Nanobody variants against an anti-sigma factor antagonist

The target was an anti-sigma factor antagonist from Chloroflexota.

Target sequence: MNITVAEHVQRTVTIAIKDRFDVVTAPQLKAEVERLLDEGVVDFVIDLAATPFMDSAGMAVLVTLLRRCRMKGGNVKLVWPQAEPVQRTLTLTRFDQVFEILGR

Starting nanobody, numbered sequentially along the chain: QVQLVESGGGLVQPGGSLRLSCVASGFSNIAPLFVEYGWFRQAPGKEREGLSRIPPDYDDETSYSDSVKGRFTISRDNAKNTVYLQMNSLKPEDTAVYYCARLELRHRGGYEYDYWGQGTQVTVSS

In silico complex, binder last:
Amino acid sequence: MNITVAEHVQRTVTIAIKDRFDVVTAPQLKAEVERLLDEGVVDFVIDLAATPFMDSAGMAVLVTLLRRCRMKGGNVKLVWPQAEPVQRTLTLTRFDQVFEILGR
Amino acid sequence: QVQLVESGGGLVQPGGSLRLSCVASGFSNIAPLFVEYGWFRQAPGKEREGLSRIPPDYDDETSYSDSVKGRFTISRDNAKNTVYLQMNSLKPEDTAVYYCARLELRHRGGYEYDYWGQGTQVTVSS
Repeated sequence: MNITVAEHVQRTVTIAIKDRFDVVTAPQLKAEVERLLDEGVVDFVIDLAATPFMDSAGMAVLVTLLRRCRMKGGNVKLVWPQAEPVQRTLTLTRFDQVFEILGR
Repeated sequence: QVQLVESGGGLVQPGGSLRLSCVASGFSNIAPLFVEYGWFRQAPGKEREGLSRIPPDYDDETSYSDSVKGRFTISRDNAKNTVYLQMNSLKPEDTAVYYCARLELRHRGGYEYDYWGQGTQVTVSS
């Protein structure tokens, strides 16, 4: 039998956000995801289950990440938050239709 | 019905400036933070060239082609559903029809511009 075998490895990185995800904290996540994107990671799971609060700065990081991943053929999935204010923010801004949602 | 309408084109001398506007109307209620705009141009007999993109986030992640970097500036006003292209130091090589385009970010489908304006002519001649 004449065959060729090639292995392809693709990373998916999960990041759980257990603090407020706002203008004060968002820069740290932004820097981390940019580093991972530079390493070639194009698939992310952002776990919001324990995120107590999110504002427009946090939302901007998620949108930028989704755009960057989609440009490279990858994706970003969100684990649904338990905190009602975050759930409401995601619903009102249509994040729940733009992102793939897990655990809802 | 949806449309993108460019304006601000015209005749200008080399070294001059123009400011293009693109007004988006009739689109669904998808939030502006999921909408990317781009400016493109096409000269007669040439392929369409991408010039600049303004992504949907609040961070300044605009991009420019090498042919216009440093001379052109893209911006947007989400309250007016308008995107702009400030064009400075214009050259005869910038003569083309200029188009704005709109991409709606989603987890499904392709990552491509689905909506285009009719274009506005820019002519740079001495």

Every structure and binding effect described here was computed, and none was measured.

The first mutant combined Asp57Ser, Leu105Ser and Arg106Lys, and it came out far behind the starting nanobody in the prediction. In the binder's CDR3, Leu105 had rested against target Arg67, and the backbone of Arg106 had hydrogen-bonded to target Arg70, while Asp57 in CDR2 had no lasting partner. The mutant could not be placed reliably, leaving the cause open.

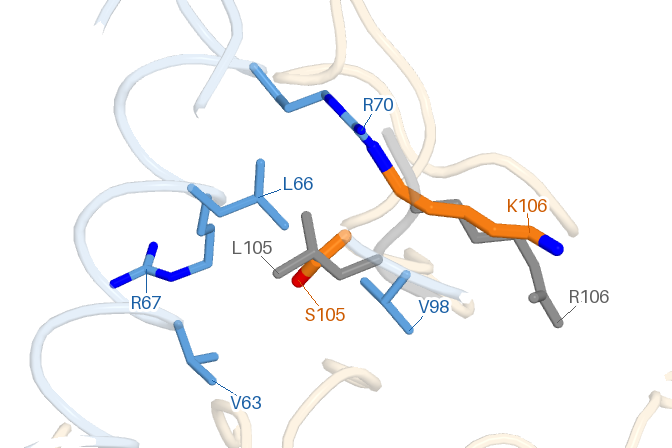
Leu105Ser and Arg106Lys, with old side chains gray, new ones orange, and target residues, including Arg67 and Arg70, blue. Throughout, dashed lines are the polar contacts of just the one model drawn; a bond that most other predictions lack is treated as absent in the text.

With Leu33Ile, Phe34Met and Asp59Tyr, the modelled interaction got much weaker. Binder Leu33 had touched target Phe95, Asp59 had grazed target Thr64, and Phe34 had nestled among the target's Val63, Arg94, Phe95 and Val98. Removing that aromatic ring from a largely hydrophobic patch was a plausible cause, but no dependable structure emerged.

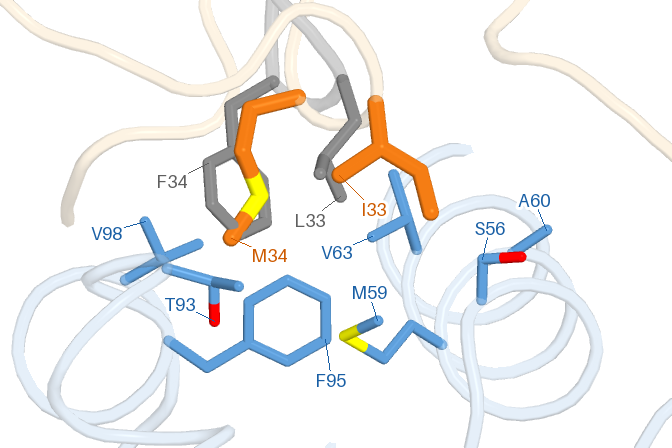
Phe34Met and Leu33Ile near target Val63, Phe95 and Val98.

A mutant carrying Pro56Gln and Arg106His was predicted to bind far more weakly. Binder Pro56 had lain against target Val63 and may also have stiffened CDR2. The new binding arrangement was uncertain, and the two effects could not be separated.

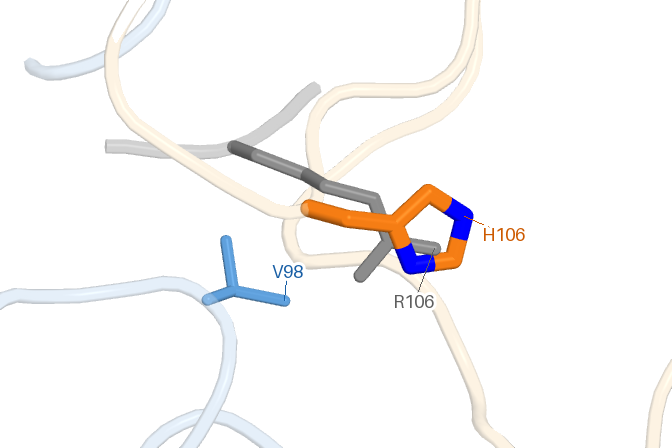
Arg106His near target Val98, with the mutant laid onto the earlier design's pose.

Arg106Phe alone fell far behind in the prediction, with no convincing placement on the target. The arginine had bonded to target Arg70 through its backbone, so that contact did not explain why the side chain mattered. Perhaps a bulky hydrophobic residue altered the loop's shape.

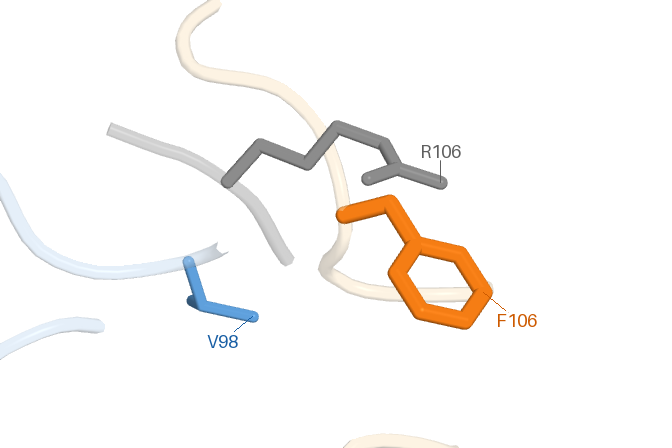
Arg106Phe beside target Val98.

His107Ser left the modelled interaction about the same. The histidine had bonded through its backbone to target Arg70 and Val98 and leaned on Glu100. Serine kept the Val98 bond and traded the rest for contact with target Phe99 and hydrogen bonds to Asn75 and the Glu100 backbone. The exchange apparently balanced out, and the starting nanobody remained the parent sequence.

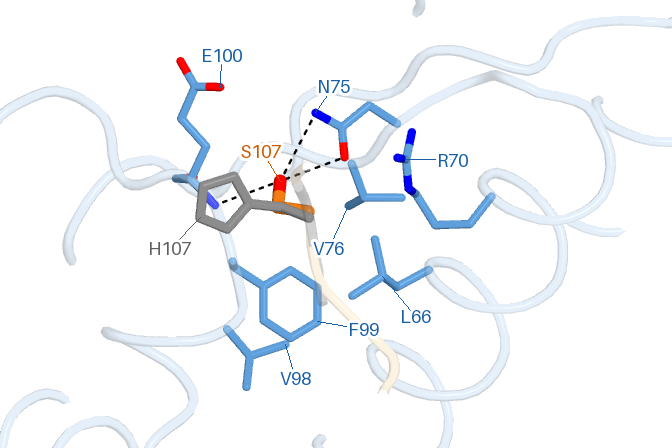
His107Ser among target Arg70, Asn75, Val98, Phe99 and Glu100.

His107Arg came out ahead in the prediction. This position gave up its bond to target Arg70, but paired backbone to backbone with target Gln97 as well as Val98. The arginine also hydrogen-bonded to the target's Asp96 backbone and lay along Val98, Phe99 and Glu100. Its length and hydrogen-bond donors probably suited this stretch, and the mutant became the parent sequence.

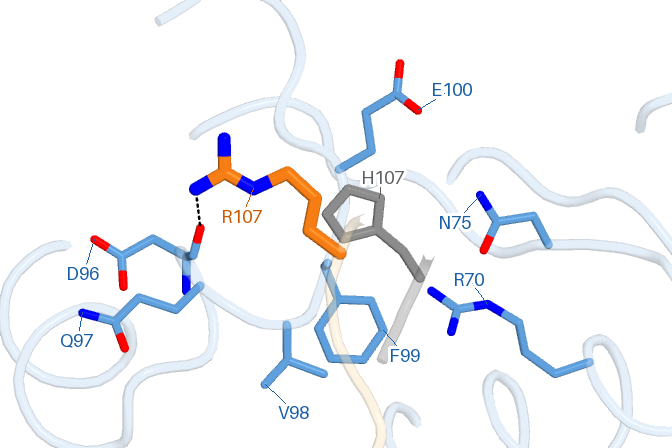
His107Arg along target Asp96, Gln97, Val98, Phe99 and Glu100.

Gly110Ser made the modelled interaction much weaker. The glycine had only brushed target Arg70, and serine found no steady partner, while binder Glu61 now touched target Arg68 and sat near the like-charged Glu34. CDR3 may have needed a backbone shape that glycine adopts more easily.

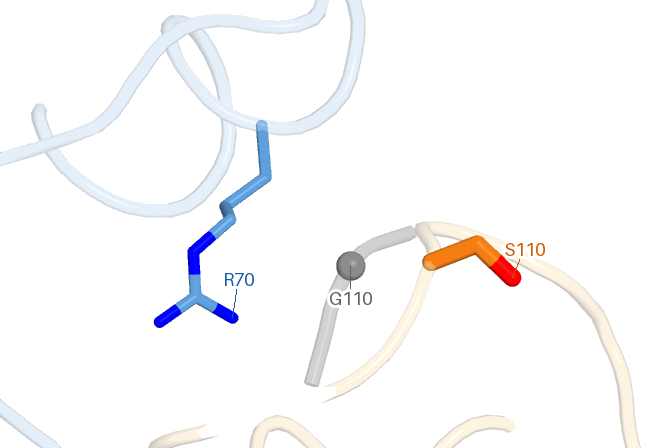
Gly110Ser beside target Arg70.

Together, Tyr58Met, Glu61Trp and Arg106Leu gave much weaker predicted binding. Methionine kept the tyrosine's contact with target Ala60, but leucine lost the backbone bond to target Arg70. Tryptophan spread across the target's Lys30, Val33, Glu34, Thr64, Leu65 and Arg68, replacing the glutamate's salt bridges to Arg67 and Arg68, and the nanobody shifted. The broader contact apparently could not repay the lost polar interactions.

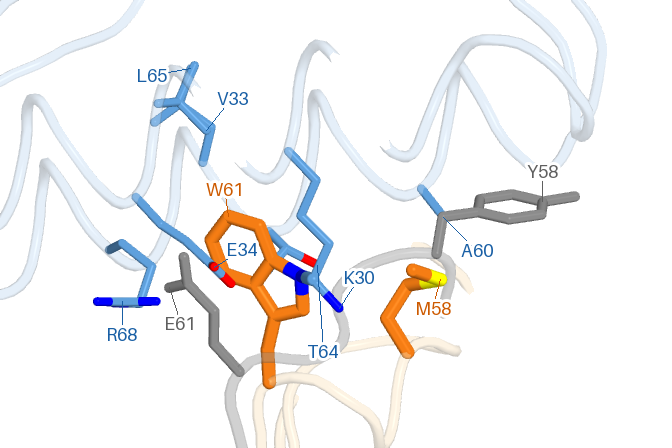
Glu61Trp and Tyr58Met near target Lys30, Glu34, Ala60 and Arg68, with the old binder laid onto the new pose.

Leu105Tyr landed far behind the parent sequence in the prediction. The leucine had by then been resting on target Leu66, whereas tyrosine met Val63 and Arg67. Binder Gly109 lost its backbone bond to target Arg70, and binder Phe34 and Arg107 lost some packing, suggesting that the larger ring displaced its neighbours.

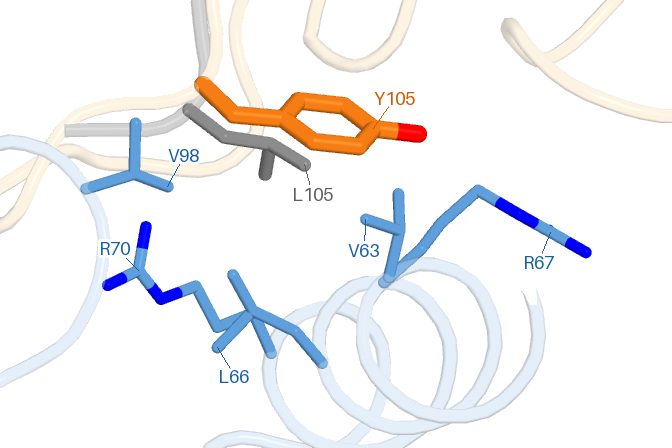
Leu105Tyr among target Val63, Leu66, Arg67 and Arg70.

The Tyr111Ser mutant was predicted to bind much more weakly. The tyrosine ring had covered target Arg70 and Met71, which serine scarcely reached. Binder Glu61 also lost its salt bridge to target Arg67, and binder Arg107 lost packing, so the ring probably steadied more than its own site.

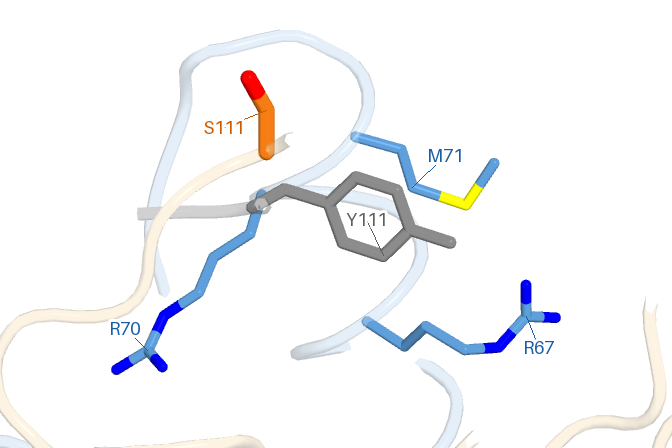
Tyr111Ser facing target Arg67, Arg70 and Met71.

With Ala31Pro in CDR1, the modelled interaction got stronger. Alanine had skimmed target Thr93, while proline settled against Arg94, although binder Arg107 lost its backbone bond to target Gln97. Closer packing or a stiffer loop could have accounted for the gain. The mutation was carried forward.

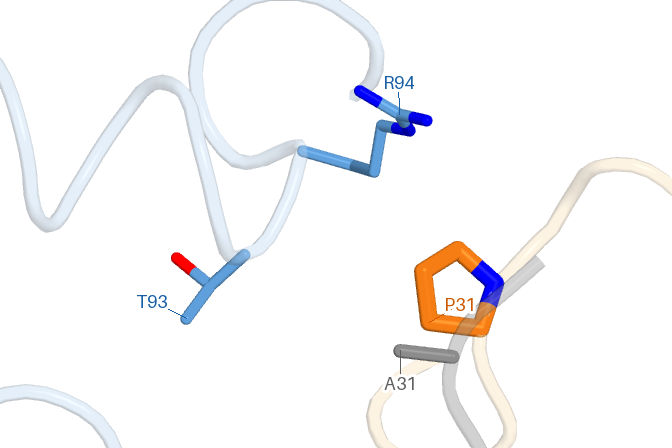
Ala31Pro beside target Thr93 and Arg94.

The combination of Arg53Trp, Pro55Gln and Tyr111Pro came out far behind in the prediction. Tryptophan lost the arginine's faint contact with target Met71, while glutamine stayed against target Arg67 and added a hydrogen bond. Proline at 111 hardly reached target Arg70 and Met71, the nanobody moved, and its Gly109 lost the bond to Arg70. Given Tyr111Ser, the missing ring was a likely contributor.

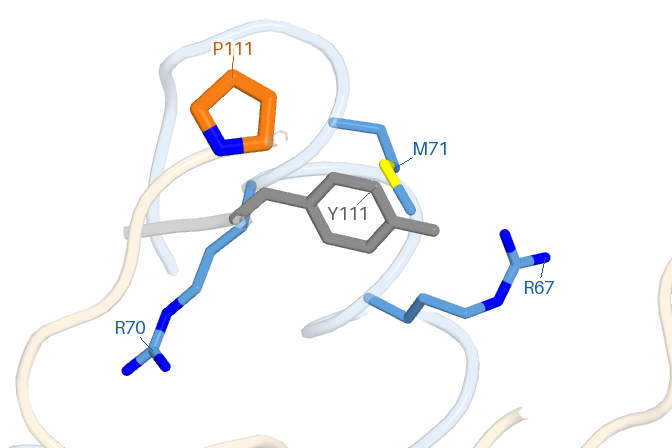
Tyr111Pro facing target Arg67, Arg70 and Met71.

A mutant pairing Glu36Asp with Arg108Gly was predicted to bind more tightly. The shorter aspartate kept the salt bridge to target Arg67 and also packed against it. Binder Arg108 had lacked a stable partner, whereas glycine lightly touched target Arg70, and binder Arg107 regained its bond to target Gln97. Shedding a positive charge near an arginine-rich helix may have helped, though neither mutation was tested alone. Both entered the parent sequence.

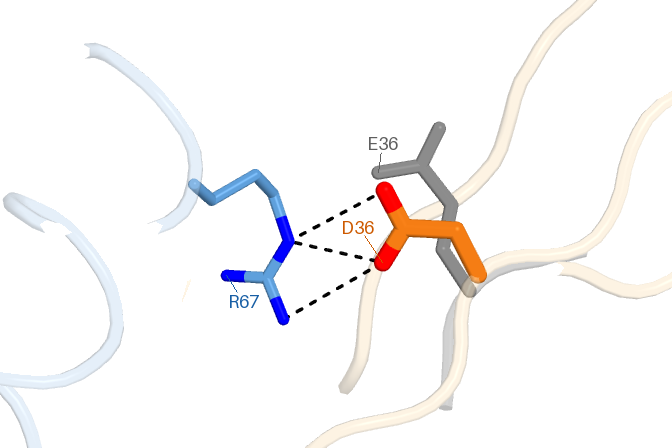
Glu36Asp beside target Arg67.

After Asn29Ser, Leu33Pro and Tyr111Ser, the modelled interaction was much weaker. Position 29 kept its backbone bond to target Arg94. Proline at 33 lost the leucine's backbone bond to target Arg67 and most of its contact with Val63. Serine at 111 held on to target Met71 but not Arg70, in keeping with that mutation's earlier cost.

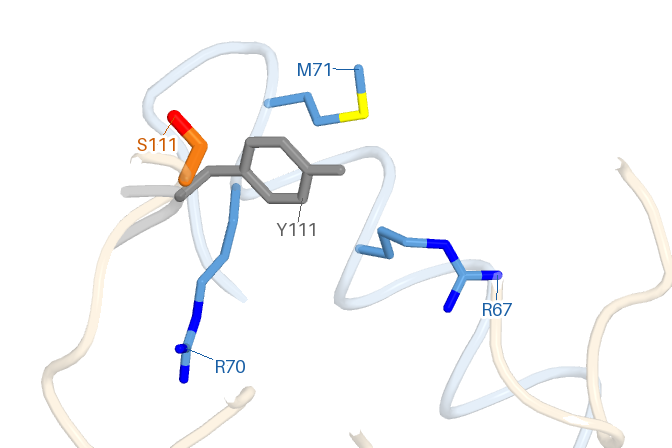
Tyr111Ser near target Arg67, Arg70 and Met71.

Asn29Glu, Leu33Phe and Arg106Thr together came out ahead in the prediction. Where leucine had met target Val63 and bonded to Arg67, phenylalanine covered the target's Met59, Ala60 and Val63, a nonpolar helical surface suited to a ring. Glutamate gave up the backbone bond to target Arg94, which binder Phe34 touched once more, and threonine preserved the backbone bond to target Arg70. The wider hydrophobic contact was a possible explanation, but it was not isolated. All three mutations were kept.

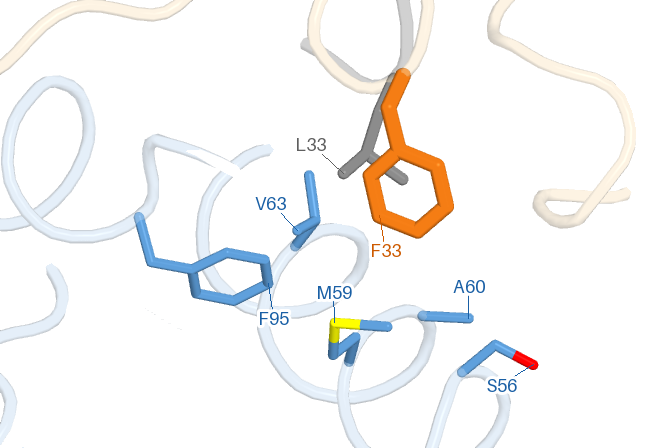
Leu33Phe near target Met59, Ala60, Val63 and Phe95.

Predicted binding was far weaker with Glu61Trp, Thr106Val and Gly110Phe. Tryptophan still touched target Arg68 but could not form the salt bridge, and valine lost the backbone bond to target Arg70. Phenylalanine leaned on that same arginine, yet it replaced a glycine that the loop had already seemed to need. Any of these changes could have contributed.

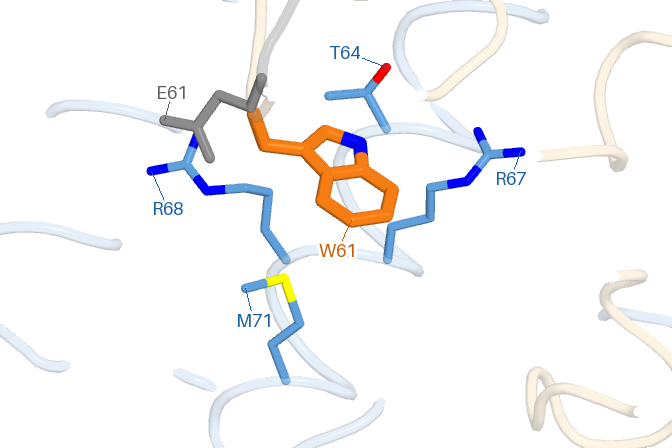
Glu61Trp among target Thr64, Arg67, Arg68 and Met71.

Asp59Thr put the nanobody far behind its parent sequence in the prediction. The aspartate, a marginal contact at the start, had come to form salt bridges with target Arg67 and Arg68. Neutral threonine made no lasting contact, and binder Leu105 slipped off target Leu66. Lost charge pairing was the likeliest reason, and the aspartate stayed.

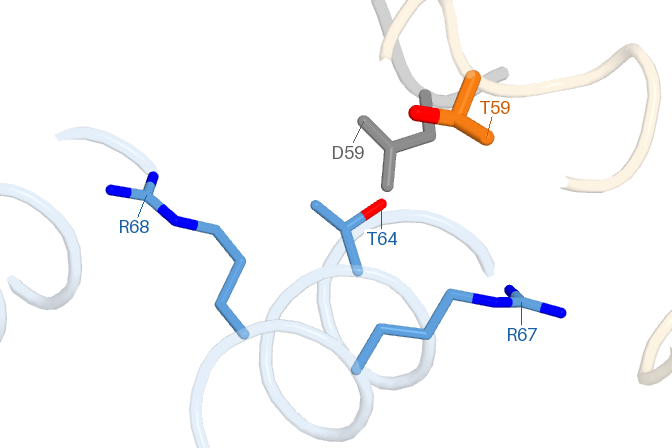
Asp59Thr near target Thr64, Arg67 and Arg68.

The best design overall carried Asn29Glu, Ala31Pro, Leu33Phe, Glu36Asp, Arg106Thr, His107Arg and Arg108Gly. It was predicted to bind far more tightly than the starting nanobody, through a confidently modelled interface.

Final sequence: QVQLVESGGGLVQPGGSLRLSCVASGFSEIPPFFVDYGWFRQAPGKEREGLSRIPPDYDDETSYSDSVKGRFTISRDNAKNTVYLQMNSLKPEDTAVYYCARLELTRGGGYEYDYWGQGTQVTVSS

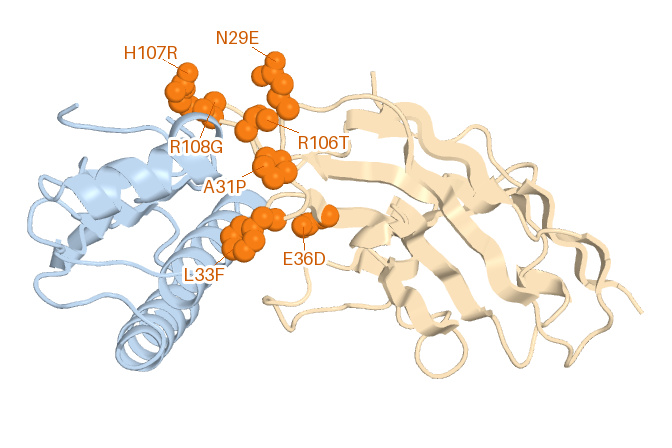
The whole final complex, with the target pale blue, the binder pale orange, and side chains that differ from the start as orange spheres.

Against this target, the predictions favored acidic residues at binder positions 36, 59 and 61, facing the helix that bears Arg67 and Arg68, with the clearest evidence at 59. They favored aromatic rings at binder positions 33 and 34 over the target's hydrophobic surface around Val63 and Phe95, and proline at 31 against target Arg94.

In CDR3, they favored leucine at 105, arginine at 107 along target Asp96 to Glu100, glycine at 110, and tyrosine at 111 over target Arg70 and Met71, with the backbones of binder Thr106 and Gly109 bonded to that arginine. The changes to avoid, by these predictions, were removing the acids, enlarging positions 105 or 110, placing a hydrophobic side chain at 106, and taking the ring away from 111.